A tryptophan on a short helix marks this site on the DUF2635 domain-containing protein of Edwardsiella tarda. Arginines and acidic residues surround it, on the same helix and in nearby loops. The binder is an 81-residue minibinder that faces the site with two helices. Every structure and binding outcome described here is computed, not measured.

Target sequence: MMKLIKPAREGVLVRKENGERLESEGEALPLTAWWYRREAEGDVTITDVTEIMPEPVVAKAQKSKSGEK

Starting binder: QLVRNLSKEEKPIMMKKLIIIARLILAPADIPDRMMREYDANAAKGKYVDPARGRRIMRELRKLYKPLNVILMMYMEIANQ

Here is the predicted structure of the unmutated complex.
């Protein structure tokens, strides 16, 4: 349930549910309804958290082809 | 585990119910969400904002989102079964 949650663009200041600002580079956070709402408003992007997993996991990313870029 | 394993027939019924419940709870959150966005926009423009009011709006939002988060977790558990 952990996801990488990032501001959608540089300079977008996003508030976390605890009232603090979301880090500009994003944070690995539990996926919540709060973040879905911020995504629907266009303020954040929500992606999978990718660990240090070089090639084999990249193969799963290859199913989206070079879209991993 | 919030939701026991469901049958093929039960899954779509429960997921549909969870979506309906989430929408009913989410609708009243639109107002305080807009208030918080306006508060933050004013602060970014350098206008005075009352920090205590900002904290009260956030507290209201947290109360509204608490049951939504439970609904989301139930939905995600079913989706991952």
């Amino acid at each position: 349930m952990m996801k990488l949650i990032k501001p959608a663009r540089e300079g977008v200041l996003v508030r976390k549910e605890n009232g603090e600002r979301l880090e500009s580079e994003g944070e690995a956070l539990p996926l919540t309804a709060w973040w879905y709402r911020r995504e629907a408003e266009g303020d954040v992007t929500i992606t999978d958290v990718t660990e240090i997993m070089p090639e084999p996991v990249v193969a799963k990313a290859q199913k989206s082809k070079s879209g991993e870029k | 585990q919030l939701v026991r394993n469901l049958s093929k027939e039960e899954k779509p019924i429960m997921m549909k119910k969870l979506i309906i419940i989430a929408r009913l709870i989410l609708a009243p959150a639109d107002i305080p969400d807009r208030m918080m966005r306006e508060y933050d926009a004013n602060a970014a423009k350098g206008k005075y904002v009352d920090p205590a009011r900002g904290r009260r709006i956030m507290r209201e939002l947290r109360k509204l989102y608490k049951p939504l988060n439970v609904i989301l977790m139930m939905y995600m558990e079913i989706a991952n079964q």

At the start, the binder's first helix forms salt bridges with target R15, R37, R38, E41 and D43. Its second helix lies across target W34 and reaches R15, E17, T32, A33, Y36 and R37. Each trial makes substitutions in the current lead, the best binder so far, and is compared with it.

## Trial 1: D40E

Binder D40, on the first helix, forms a salt bridge with target R15. Lengthening it to glutamate brings a predicted gain, and the variant becomes the current lead.

E40 keeps that bridge, adds one to target R21, and rests against target L13 and R15. The extra methylene probably supplies both reach and packing surface. Binder A44 also meets target L13, and binder R37 now lies against target E41 and hydrogen-bonds to its backbone, while binder M36 eases away from target R15.

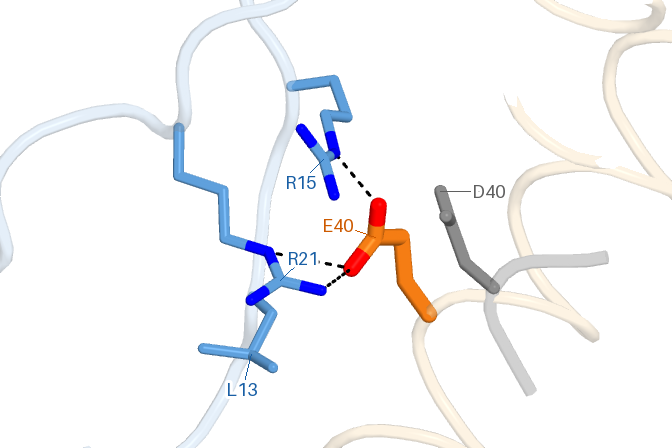
D40E beside target L13, R15 and R21, with the old side chain gray, the new one orange and target residues blue. Dashes in these pictures mark polar contacts in a single prediction; a bond that most other predictions lack is treated as absent in the text.

## Trial 2: M36F and R62I

Binder M36 only grazes target R15, while R62, on the second helix, lies against target E17 and hydrogen-bonds to its backbone. Together, M36F and R62I give a large predicted loss.

The variant cannot be placed reliably on the target. Isoleucine has no side-chain hydrogen-bond donor, a plausible cause, but the bulky phenylalanine may contribute.

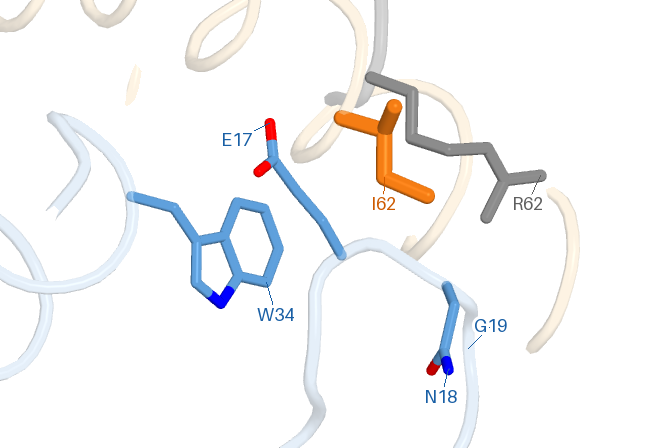
R62I overlaid on the earlier pose, near target E17, N18, G19 and W34.

## Trial 3: S7N and V70I

Neither binder S7, in a loop, nor V70, on the second helix, touches the target consistently. S7N with V70I yields a predicted gain, and both are carried forward.

The new side chains make no lasting target contact either, so the interface does not explain the result.

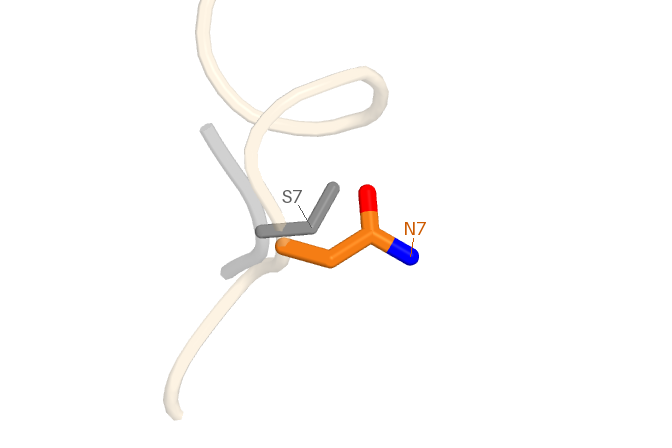
S7N, with the old binder overlaid on the new pose and no target residue near enough to draw.

## Trial 4: D33E

Binder D33, on the first helix, lies against target R37, forms salt bridges with target R37 and R38, and sits near the like charge of target E41. Glutamate here is a predicted loss, and aspartate stays.

E33 escapes target E41 and still touches target R37, but bridges only to R38, and the pose shifts. Binder N69 gains contact with target T32, whereas binder R37 loses its packing and backbone hydrogen bond at target E41, and binder E40 leaves target L13. The shorter acid seems to fit the arginine pair better.

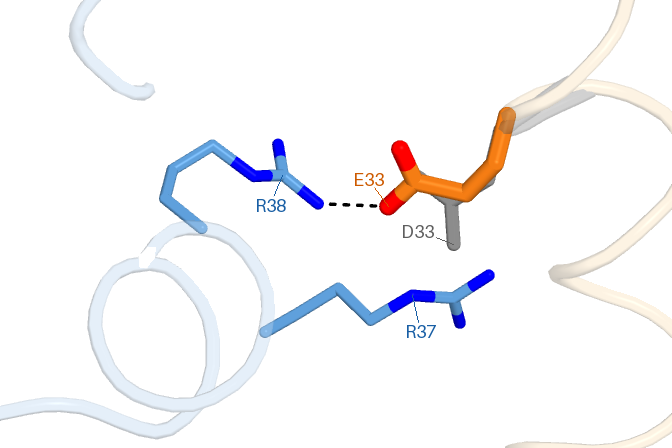
D33E near target R37 and R38, with the old binder overlaid on the new pose.

## Trial 5: P28E and A41R

Binder P28 and A41 both belong to the first helix and have no persistent target contact. With P28E and A41R, the result is a predicted gain, and this variant takes over as the current lead.

Neither new residue engages the target steadily. Replacing proline may favor the helix, but the contacts offer no explanation and neither substitution is tested alone.

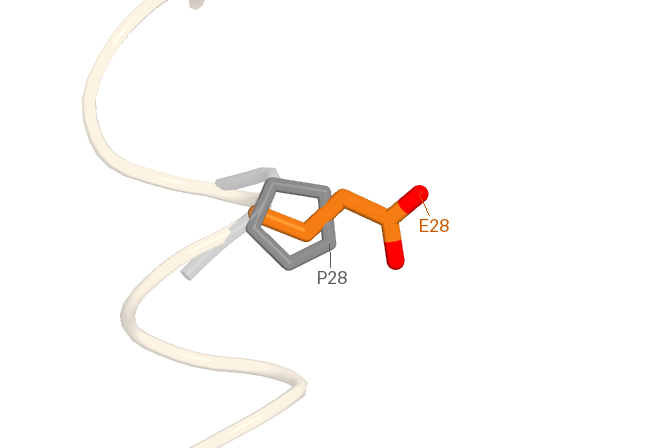
P28E, with no target residue near enough to draw.

## Trial 6: A43P and Y65T

Binder A43 brushes target L13 and R21, and Y65, on the second helix, lies against target A33, W34 and R37. Combining A43P with Y65T produces a large predicted loss.

No dependable binding pose emerges. Threonine is probably too small to cover for the ring, and proline may disrupt the first helix, so either could be responsible.

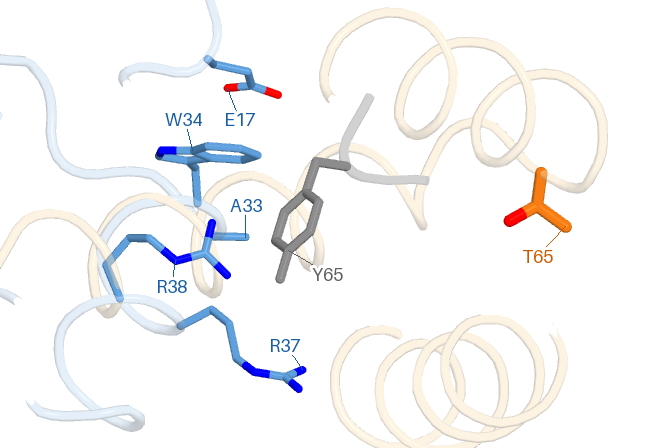
Y65T overlaid on the earlier pose, near target E17, A33, W34, R37 and R38.

## Trial 7: E40D

Binder E40 rests against target L13 and R15 and bridges to R15 and R21. Returning it to aspartate in the current lead causes a large predicted loss.

D40 holds both salt bridges but gives up the packing. Binder M36 regains target R15, while binder A44 loses target L13 and binder R62 loses its hydrogen bond to the target E17 backbone. Charge alone appears insufficient here, and glutamate's length seems to help seat both helices.

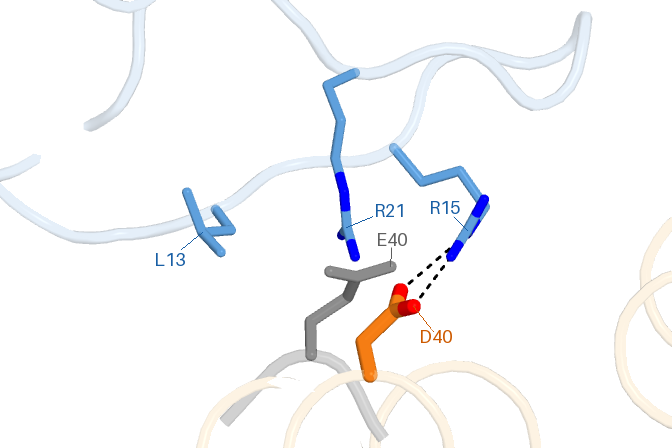
E40D beside target L13, R15 and R21.

## Trial 8: A29K and R62M

Binder A29, on the first helix, just skims target R37, and binder R62 holds the backbone of target E17. A large predicted loss follows from A29K with R62M.

The binder's placement becomes uncertain. Methionine is long but cannot donate arginine's hydrogen bond, and lysine puts extra bulk and positive charge near a target arginine. The two effects cannot be separated.

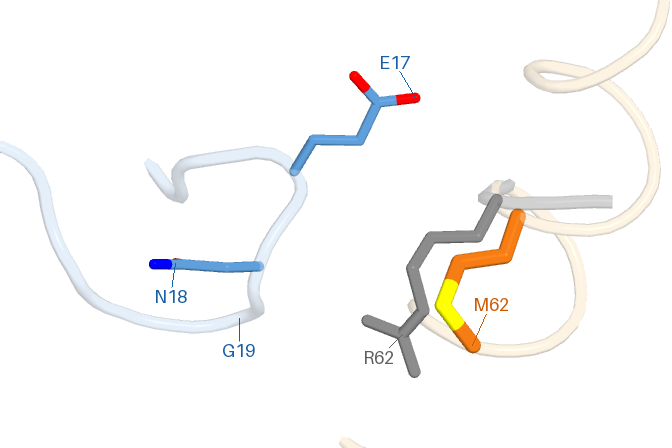
R62M overlaid on the earlier pose, near target E17, N18 and G19.

## Trial 9: A43M and A44S

At the target's L13 loop, binder A43 lightly touches L13 and R21, and binder A44 sits against L13. The pair A43M and A44S comes out as a large predicted loss.

Both M43 and S44 contact target L13, but binder E40 no longer does. Methionine may crowd the glutamate, or serine's hydroxyl may be a poor match for the nonpolar leucine.

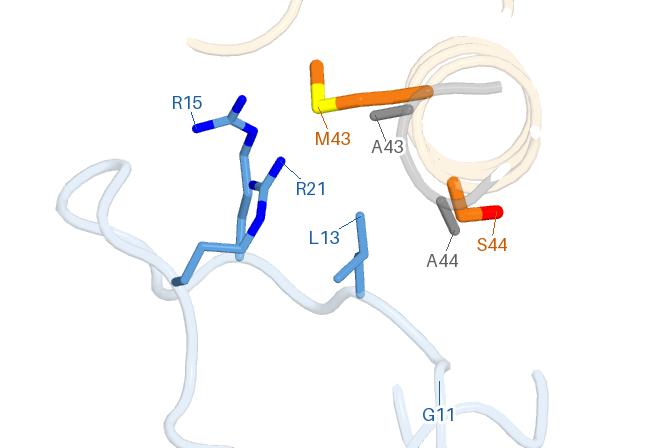
A43M and A44S beside target G11, L13, R15 and R21.

## Trial 10: A29I and A44S

Binder A29 is at the fringe of target R37, and binder A44 meets target L13. Pairing A29I with A44S leads to a large predicted loss.

I29 still only skims the arginine and S44 stays against the leucine. Binder E40 again loses target L13, and binder R62 drops its hydrogen bond to target E17. The repeated pattern casts suspicion on A44S, although it is never tested alone.

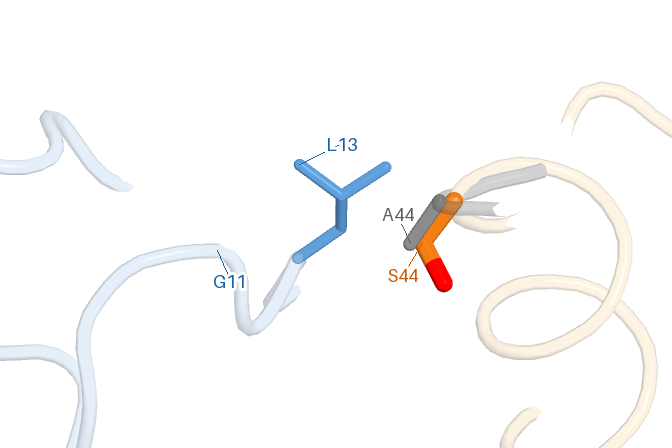
A44S beside target G11 and L13.

## Trial 11: R62V and N69R

On the second helix, binder R62 hydrogen-bonds to the target E17 backbone, and N69 to target E17 and the backbone of A33. For R62V with N69R, the outcome is a large predicted loss.

No reliable complex is found. Valine cannot supply the first bond, and arginine, though complementary to E17 in charge, may be too long for asparagine's place.

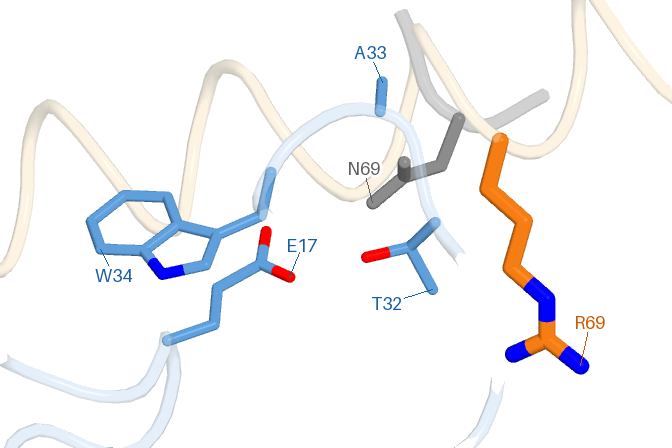
N69R overlaid on the earlier pose, near target E17, T32, A33 and W34.

## Trial 12: D33W and E40V

Binder D33 pairs with target R37 and R38, and binder E40 with target R15 and R21. Introducing D33W and E40V gives a large predicted loss.

The pose is left unresolved. Neither side chain can form a salt bridge, so both target arginine pairs probably lose an important partner.

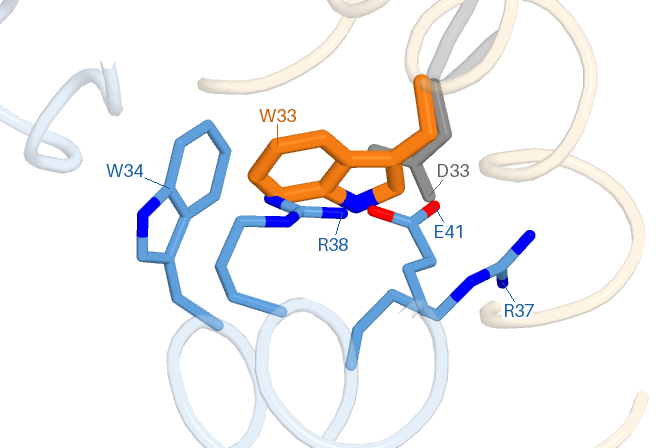
D33W overlaid on the earlier pose, near target W34, R37, R38 and E41.

## Trial 13: R37K and E40Q

Binder R37 bridges to target E41 and D43, lies against E41 and hydrogen-bonds to its backbone, while binder E40 engages target L13, R15 and R21. The substitutions R37K and E40Q amount to a large predicted loss.

The variant has no well-defined position on the target. Lysine keeps the charge but has fewer hydrogen-bond donors, and glutamine keeps the length without the charge. Either shortfall could matter.

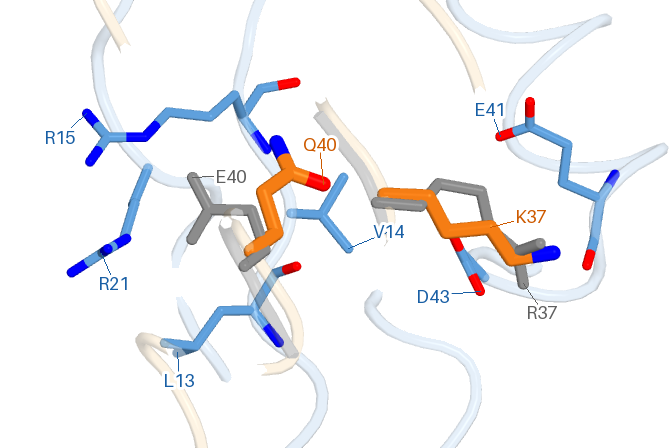
R37K and E40Q overlaid on the earlier pose, near target L13, R15, R21, E41 and D43.

## Trial 14: A29E

Binder A29 makes only glancing contact with target R37. A29E alone brings a large predicted loss.

Although an acid might be expected to suit the arginine, no trustworthy pose results, and the contacts do not say why. Since the variants with lysine and isoleucine here also fare poorly, this position may prefer a small side chain.

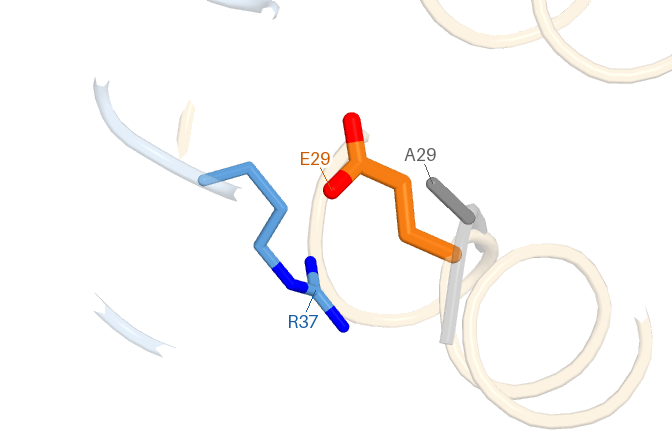
A29E overlaid on the earlier pose, near target R37.

## Trial 15: D33M and E40I

Binder D33 and E40 each bridge two target arginines and lie against one of them. Making them methionine and isoleucine results in a large predicted loss.

The binding arrangement is uncertain. As in trial 12, nonpolar surface apparently cannot replace the two charges, though their separate shares are unknown.

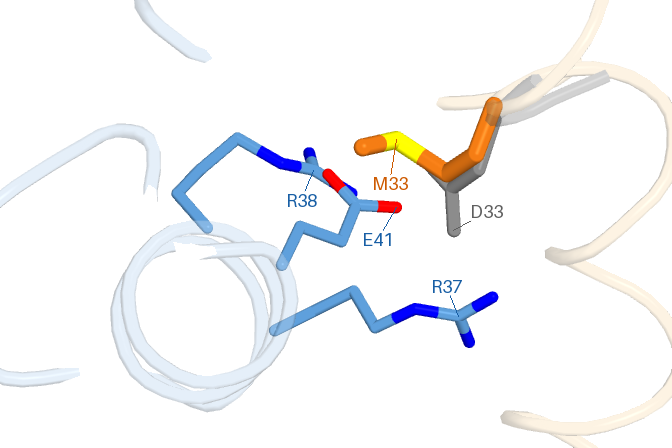
D33M overlaid on the earlier pose, near target R37, R38 and E41.

## Trial 16: Y65M

The ring of binder Y65 spans target A33, W34 and R37. Methionine in its place is a large predicted loss.

This single substitution is enough to leave the binder without a reliable pose. A broad, rigid ring probably covers this patch in a way that neither flexible methionine nor small threonine can.

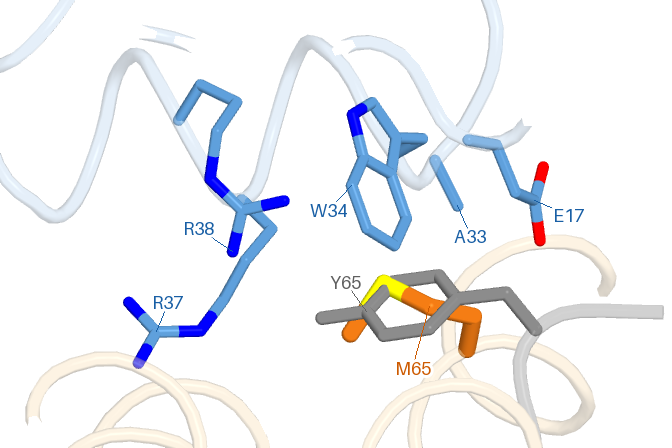
Y65M near target E17, A33, W34, R37 and R38.

## Trial 17: E40P

Binder E40 combines packing at target L13 and R15 with bridges to R15 and R21. With E40P comes a large predicted loss.

The complex cannot be modelled with confidence. Proline lacks glutamate's charge and reach, and it probably distorts the helix as well.

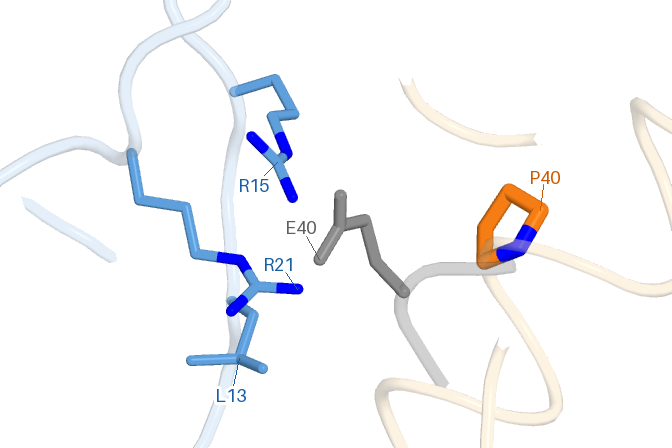
E40P overlaid on the earlier pose, near target L13, R15 and R21.

## Trial 18: R62K and N69K

Binder R62 and N69 both hydrogen-bond to target E17, and N69 also to the target A33 backbone. Lysine at both positions produces a large predicted loss.

No convincing pose is obtained. Positive charge near target E17 seems insufficient without the geometry of arginine or asparagine, though which matters more remains open.

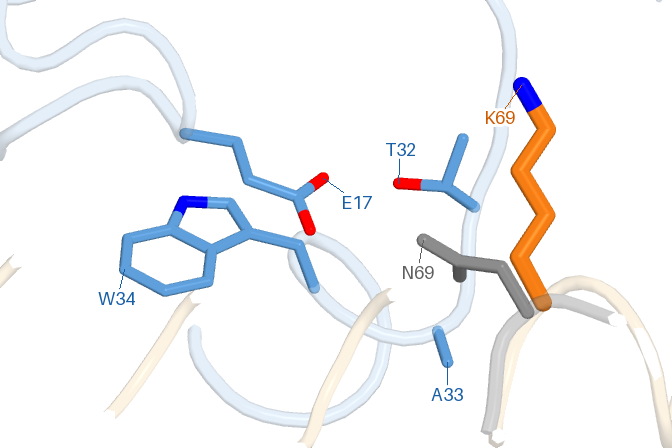
N69K overlaid on the earlier pose, near target E17, T32, A33 and W34.

## The resulting design

The best design is the one from trial 5, carrying S7N, P28E, D40E, A41R and V70I. It shows a large predicted gain over the start, and its interface is modelled with confidence.

Final binder: QLVRNLNKEEKPIMMKKLIIIARLILAEADIPDRMMREYERNAAKGKYVDPARGRRIMRELRKLYKPLNIILMMYMEIANQ

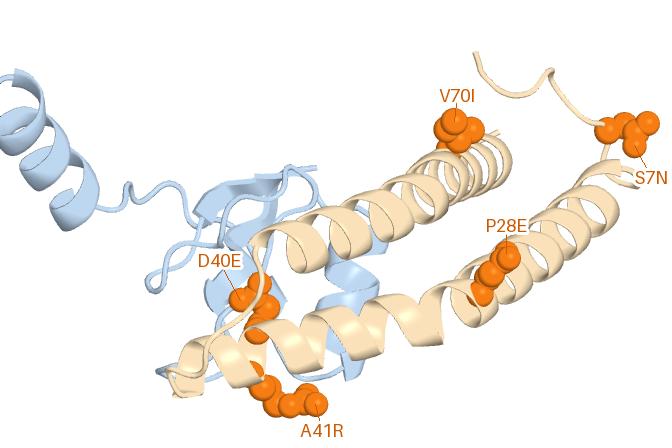
The whole final complex, with the target pale blue, the binder pale orange and side chains that differ from the start as orange spheres.

## What the target wants

On the binder's first helix, the predictions favor acids of particular lengths: glutamate at 40 to reach target L13, R15 and R21, and aspartate at 33 for target R37 and R38. Binder D30 also pairs with target R37, while binder R37 serves target E41 and D43. Alanine is the safest choice at 29, and probably at 43 and 44.

On the second helix, they favor tyrosine at 65 against target A33, W34 and R37. Binder M58 and L61 also cover target W34, and binder L68 and L72 meet target A33, though these four are untested. Binder R62 and N69 supply hydrogen bonds around target E17, with support only from paired substitutions.

The predictions argue against removing the acids at 33 and 40, swapping their lengths, giving up the ring at 65, or adding a charge simply because an opposite one lies nearby on the target.